# Mutational analysis of a minibinder against PncC

The target was the nicotinamide-nucleotide amidohydrolase PncC: MDSRDVELAQQVGLLLLNQGLSLTTAESCTGGAIAALITEIAGSAQWFDRGFITYSNASKEELLGVSHELITHYGAVSEEVVKAMTEGALFHSKANWAIAVSGIAGPTGGTEQKPVGTVCIAWQTRHQFSEAQTYHFDGNRQQVRHATARYALQGLISRLDN

The starting design was a 79-residue minibinder: MSEEEKEKLKEEYKELIKELIEMFEKYKAPKEALEKIGESDPEFKKFLKKQKYKINEIQSDALRSMVFLNALIRALEKQ

Co-folded model of the target and the binder:
């Protein structure tokens, strides 16, 4: 965790507080790293509601209500599933915004269509549709997880600035 | 509610989820080919942006319904 990470989390907090909004997260491949970074910020309880760590497919189903059929059809690492994860995170919380991440941090688990480093991130404000993007990060497991957390926070900042 | 009635409802909700996935698929294709056409036609690009927004709303409604139906299935399992 470096100073750039802390600055991103601080910026997220300021934007959410200034707009009177709160955040929830749904994390698979990052294992809670986004929530950990967020909670480094003193006073984050004022804008961060909760984090769901849905590392397994079963936990996505049980905690977020992501359908088994959706995961079977598209795979856990898909824009469709991360969008469902934000829907579930908002459904099971009172937060205004949700971030969801799911990806293949490696060193194993990739396929030809979804190689190691493939990560899907979704952002959603309550009462609007979820937006997702697919990224292909370079590096080892730690670097992929770290890039995911940074891009998740940066994507939220971009959406809050609009 | 009897165990037989609970199982019948859970099966109905699972079938609705399958139908929602089919709807989701129908509205998803073929965005990329159409976007290439829009690169050279500004009026078509405007039309695509408007349709893309509508598609996103429909897809979000489908996903939200799946989450809700799955919550109903979980509630039935808890008795």
């Amino acid at each position: 965790m470096d100073s750039r990470d802390v600055e991103l989390a601080q910026q997220v907090g300021l934007l959410l507080l200034n707009q009177g909004l709160s955040l929830t997260t749904a994390e698979s491949c990052t294992g809670g790293a986004i929530a950990a970074l967020i909670t480094e910020i003193a006073g984050s309880a004022q804008w961060f509601d909760r984090g769901f760590i849905t590392y397994s497919n079963a936990s996505k189903e049980e905690l977020l209500g992501v359908s088994h059929e959706l995961i079977t059809h598209y795979g856990a690492v898909s824009e469709e599933v991360v969008k469902a994860m934000t829907e579930g995170a908002l459904f099971h919380s009172k937060a205004n915004w949700a971030i969801a991440v799911s990806g293949i941090a490696g060193p194993t688990g990739g396929t030809e269509q979804k190689p190691v480093g493939t990560v899907c991130i979704a952002w959603q404000t309550r009462h609007q549709f979820s937006e997702a993007q697919t990224y292909h990060f370079d590096g080892n497991r730690q670097q992929v997880r770290h890039a995911t957390a940074r891009y998740a926070l940066q994507g939220l900042i971009s959406r809050l600035d609009n | 509610m009897s165990e037989e009635e609970k199982e019948k409802l859970k099966e109905e909700y699972k079938e609705l989820i399958k139908e929602l996935i089919e709807m989701f698929e129908k509205y998803k294709a073929p965005k990329e080919a159409l976007e290439k056409i829009g690169e050279s036609d500004p009026e078509f690009k405007k039309f695509l942006k408007k349709q893309k927004y509508k598609i996103n709303e429909i897809q979000s409604d489908a996903l939200r319904s799946m989450v809700f139906l799955n919550a109903l299935i979980r509630a039935l399992e808890k008795q």

The site was largely helical. Binder helix 1 lay against target Glu69, His73, Tyr74 and Glu80, while helix 2 ran from target Phe129 across Glu87 to Phe91 and the Gly65 loop. All structures and outcomes reflect a computed picture of the interface rather than laboratory measurement.

Each mutant was built on and compared with the template, the best design at that point. Residues are the binder's unless assigned to the target.

## Methionine at 63

Methionine in place of Leu63 scored below the template. This helix 2 leucine rested against target Leu70, Lys83 and Ala84. Methionine also reached target Glu80 and Glu87, suggesting that compact shape mattered more than reach.

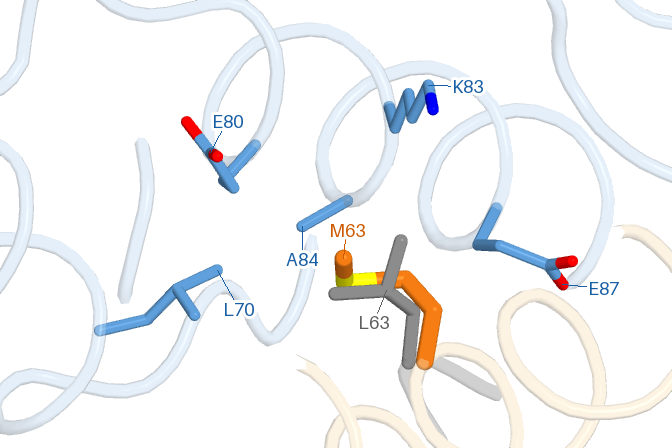
Methionine (orange) in place of Leu63 (gray), with target Leu70, Lys83 and Ala84 (blue). In every panel, a dashed line is a polar contact in that particular model; the discussion ignores those that don't recur across predictions.

## Leucine at 37

Leucine in place of Ile37 was predicted to be beneficial and was retained. Neither loop residue contacted the target steadily. Elsewhere, Lys18 met target Glu69, Lys31 approached the like-charged target Lys83, and Glu25 lost its hydrogen bond to target His73. These shifts did not clearly explain the gain.

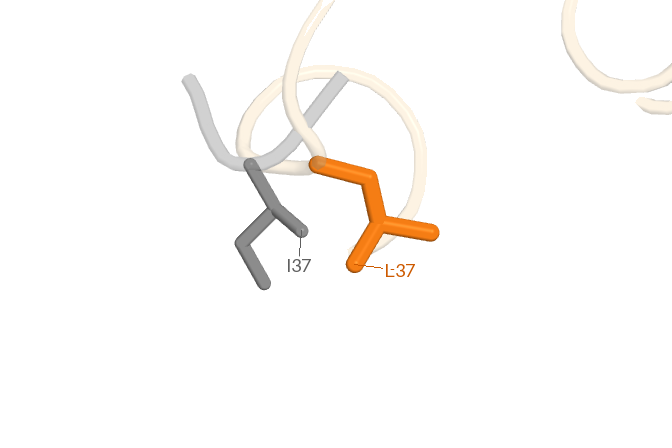
Leucine in place of Ile37, superimposed, with no target residue nearby.

## Aspartate at 60, glutamine at 64

Aspartate in place of Ser60, with glutamine in place of Arg64, scored far below the template. Both original helix 2 residues engaged target Glu87, by a hydrogen bond and a salt bridge respectively. Asp60 bonded to target Ser130 instead, and Gln64 offered only a neutral hydrogen bond, plausibly leaving the target's acid poorly compensated.

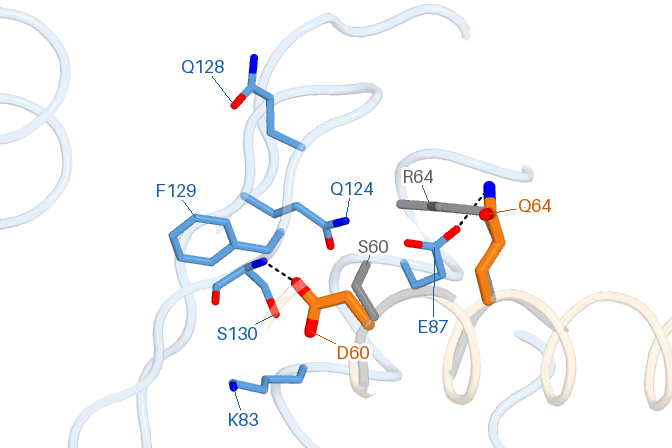
Aspartate and glutamine in place of Ser60 and Arg64, near target Glu87 and Ser130.

## Arginine at 14, leucine at 21 and 71

Arginine in place of Lys14, with leucines in place of Ile21 and Ala71, was predicted to be neutral, and the template stood. Position 14 remained peripheral, Leu21 exchanged target Leu70 for Tyr74, and Leu71 added target Gly65 and His92. Gains and losses may have cancelled.

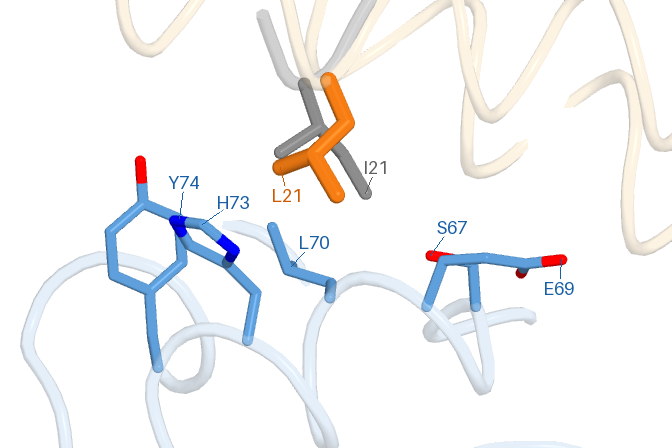
Leucine in place of Ile21, near target Leu70, His73 and Tyr74.

## Threonine at 4 and 67, aspartate at 56

Threonines in place of Glu4 and Val67, with aspartate in place of Asn56, were inferior by the score. Position 4 made no steady contact, and position 56 still met target Phe129. Thr67 kept target Phe91 but lost Gly88, perhaps because a hydroxyl suited this nonpolar patch poorly.

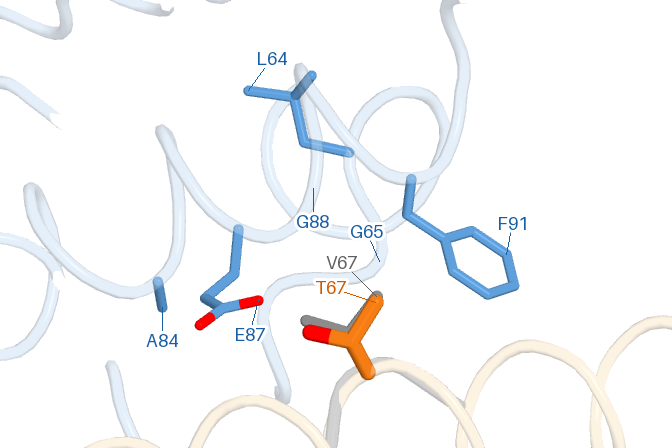
Threonine in place of Val67, near target Gly88 and Phe91.

## Arginine at 17, leucine at 56

With arginine in place of Ile17 and leucine in place of Asn56, the mutant was expected to be a weaker binder. On helix 1, Arg17 gained a salt bridge to target Glu69 but lost target Ser67, while Leu56 stayed against target Phe129. The new ion pair may not have repaid the lost packing.

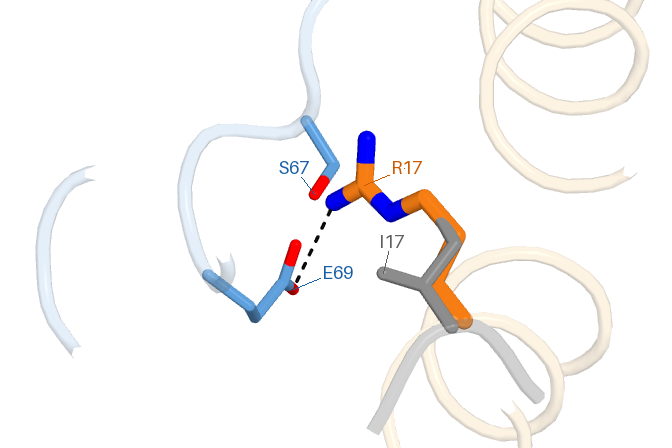
Arginine in place of Ile17, near target Ser67 and Glu69.

## Glutamine at 67

Glutamine in place of Val67 was predicted to be strongly deleterious. It hydrogen-bonded to the backbone of target Leu64 but left target Gly88, and Leu63, Asn70 and Ala71 each lost packing. The longer, polar side chain probably disturbed the seating of helix 2.

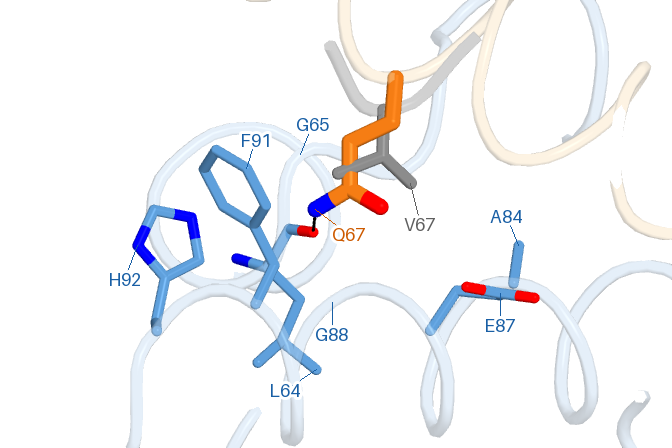
Glutamine in place of Val67, near target Leu64, Gly88 and Phe91.

## Aspartate at 57

Aspartate in place of Glu57 scored far below the template. Either acid only grazed target Phe129, but Ser60, a turn along helix 2, lost its hydrogen bond to target Glu87. The damage may therefore have been indirect.

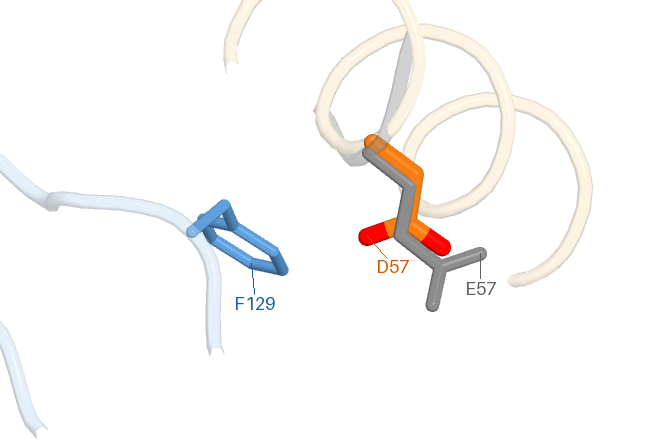
Aspartate in place of Glu57, near target Phe129.

## Tyrosine at 24, methionine at 57, threonine at 71

Tyrosine in place of Phe24, methionine in place of Glu57 and threonine in place of Ala71 together scored above the template and were carried forward. Tyr24 kept the contact with target Glu80, and Thr71 only brushed target Phe91 and His92. Met57 settled against target Gln128 and Phe129. Methionine packs well on aromatic rings, making it a plausible, though unisolated, contributor.

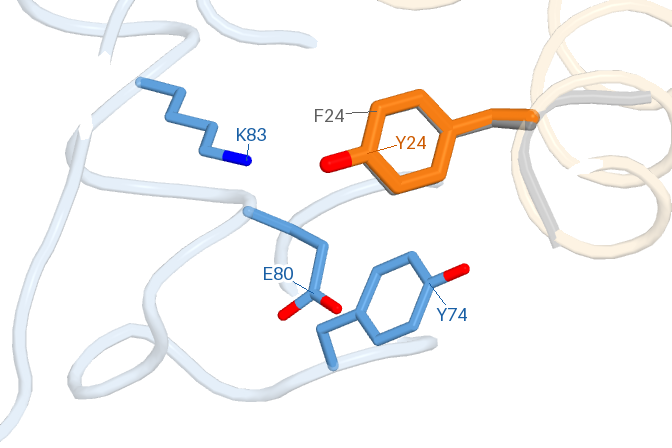
Tyrosine in place of Phe24, near target Tyr74, Glu80 and Lys83.

## Arginine at 25, lysine at 74

A weaker binder was expected with arginine in place of Glu25 and lysine in place of Arg74. Position 25 lost its hydrogen bond to target Tyr74, and position 74 its packing against target Glu62. The salt bridge from Lys28 to target Glu80 also disappeared, so both helices may have suffered.

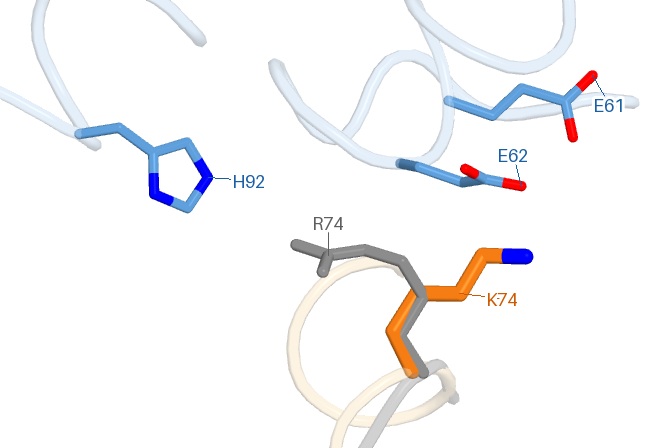
Lysine in place of Arg74, near target Glu61 and Glu62.

## Histidine at 70, glutamine at 74

Histidine in place of Asn70, with glutamine in place of Arg74, was far inferior by the score. Asn70 had hydrogen-bonded to the backbone of target Glu61 and Gly65, where the bulkier histidine merely packed. New bonds from Gln74 to the backbone of target Glu61 and Glu62 apparently did not compensate.

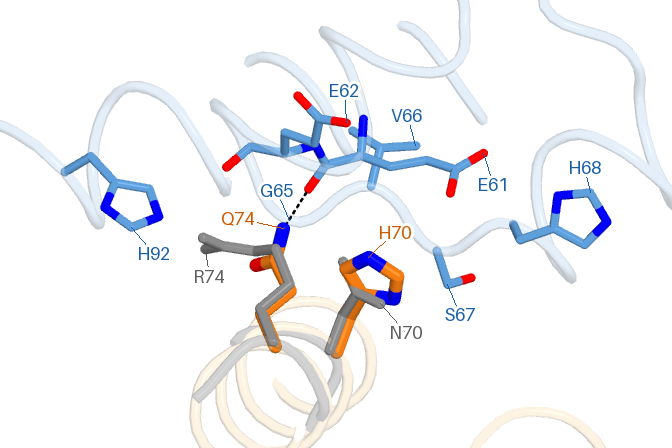
Histidine and glutamine in place of Asn70 and Arg74, near target Glu61, Glu62 and Gly65.

## Methionine at 28, tyrosine at 64, serine at 67

Methionine in place of Lys28, tyrosine in place of Arg64 and serine in place of Val67 were predicted to be severely deleterious. The mutant could not be placed reliably, so its contacts were unknown. Removing the salt bridges to target Glu80 and Glu87 along with the valine's packing probably cost too much at once.

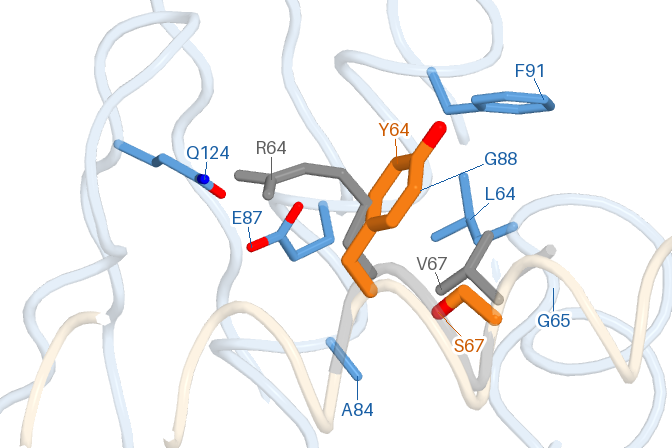
Tyrosine and serine in place of Arg64 and Val67, with target Glu87, Gly88 and Phe91.

## Threonine at 21, glutamate at 70, isoleucine at 71

The mutant with threonine in place of Ile21, glutamate in place of Asn70 and isoleucine in place of Thr71 scored below the template. The smaller Thr21 kept target His73 but lost Glu69 and Leu70. Glu70, lacking an amide donor, gave up the bonds to the target backbone. Either loss could have outweighed Ile71's packing against target Phe91.

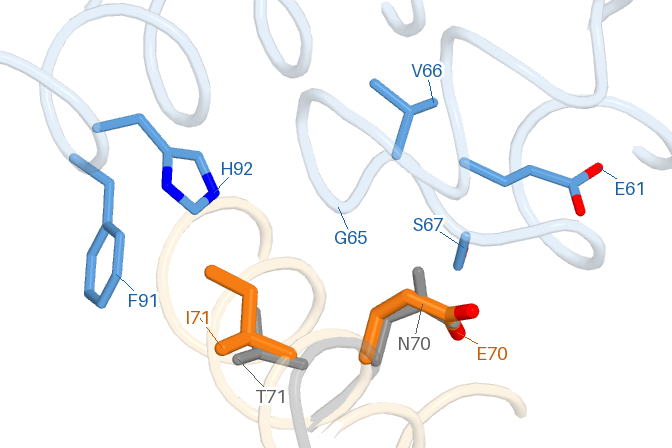
Glutamate and isoleucine in place of Asn70 and Thr71, near target Gly65 and Phe91.

## Arginine at 14, aspartate at 25, leucine at 60

Arginine in place of Lys14, aspartate in place of Glu25 and leucine in place of Ser60 were expected to give a much weaker binder. Arg14 stayed marginal, and Asp25 hydrogen-bonded to target His73 as well as Tyr74. Leu60 seemed the likeliest cause, having lost both the bond to target Glu87 and the contact with target Phe129.

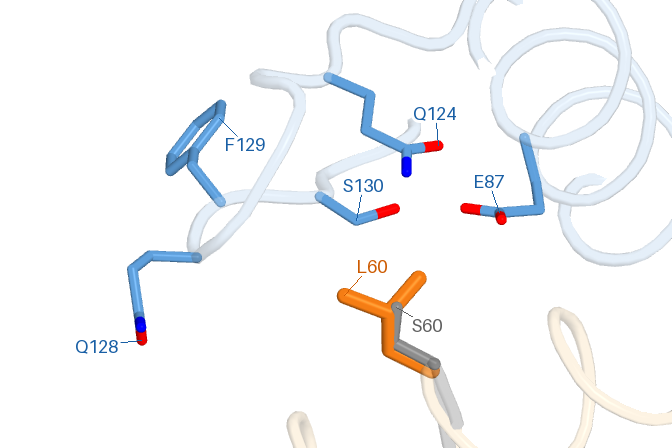
Leucine in place of Ser60, near target Glu87, Phe129 and Ser130.

## Aspartate at 56, tyrosine at 60, histidine at 70

Aspartate in place of Asn56, tyrosine in place of Ser60 and histidine in place of Asn70 scored far below the template. Asp56 still met target Phe129, while His70 lost the backbone bond to target Gly65. Tyr60 hydrogen-bonded to target Glu87 and Gln124, but Tyr53 and Met57 lost their interactions with target Gln128. Position 60 may thus need small size as well as a hydroxyl.

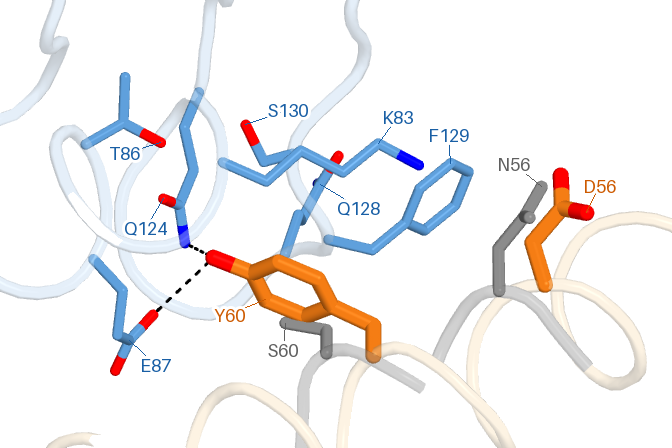
Aspartate and tyrosine in place of Asn56 and Ser60, near target Glu87, Gln128 and Phe129.

## Aspartate at 53, asparagine at 74

Aspartate in place of Tyr53, with asparagine in place of Arg74, was superior by the score and became the template. Asp53 kept target Phe129 but lost the hydrogen bond to target Gln128. Asn74 traded packing against target Glu62 for a backbone bond to target Glu61, and Phe68 met target Phe91. Shorter residues at both ends of its contact face may have seated helix 2 better.

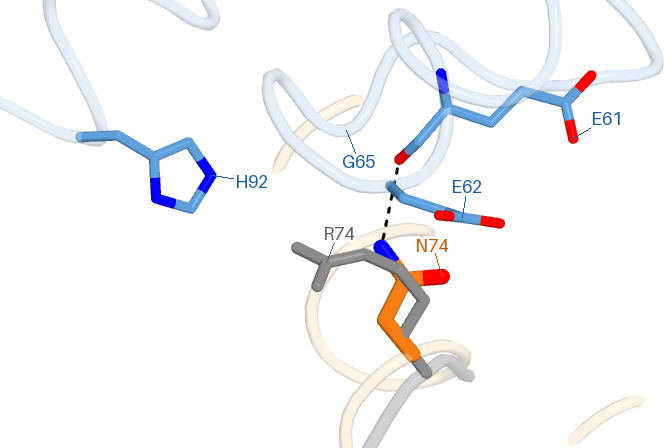
Asparagine in place of Arg74, near target Glu61 and Glu62.

## Arginine at 66

Arginine in place of Met66 was predicted to be highly deleterious. This helix 2 methionine had only skimmed target Gly65 and Leu70, and the mutant yielded no dependable arrangement. A bulky charge may have fitted poorly there, but no contacts were available to show it.

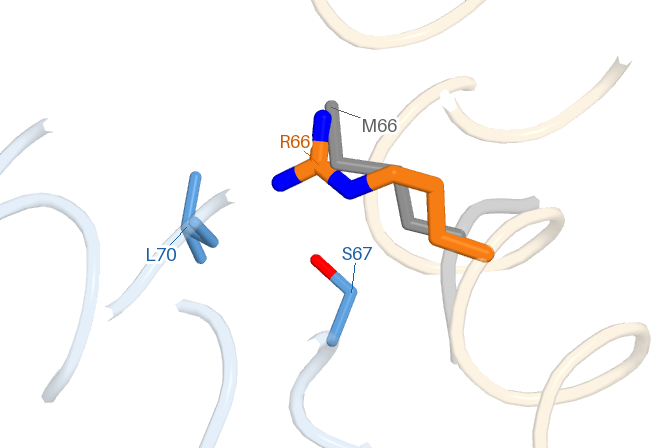
Arginine in place of Met66, with target Ser67 and Leu70.

## The final design and the preferences of the site

The best design carried Tyr24, Leu37, Asp53, Met57, Thr71 and Asn74: MSEEEKEKLKEEYKELIKELIEMYEKYKAPKEALEKLGESDPEFKKFLKKQKDKINMIQSDALRSMVFLNTLINALEKQ

It scored far above the starting design, and its interface was predicted with confidence.

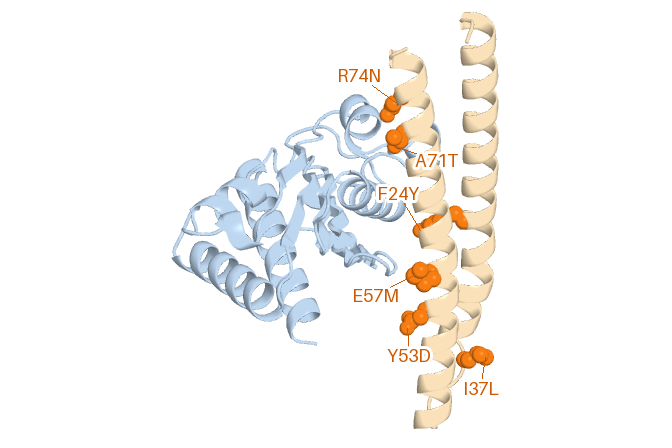
The final complex, with the target pale blue, the binder pale orange and the mutated side chains as orange spheres.

The predictions favored preserving the center of helix 2: compact hydrophobic Leu63 against target Leu70, and Val67 against target Gly88 and Phe91. Around these, they favored a small hydroxyl at 60 and a positive charge at 64 for target Glu87, and asparagine at 70 for the target backbone. On helix 1, the preferred designs had an aliphatic residue at 17 and 21, an aromatic at 24, an acid at 25 for target Tyr74, and lysine at 28 for target Glu80. Most of these preferences were inferred from combined mutations.

Predicted gains came from the periphery, through Leu37 and the combinations containing Met57 and Asn74. The predictions argued against polar residues at 67, bulk or charge at 60, methionine at 63, aspartate at 57 and arginine at 66, even where a mutation added contacts.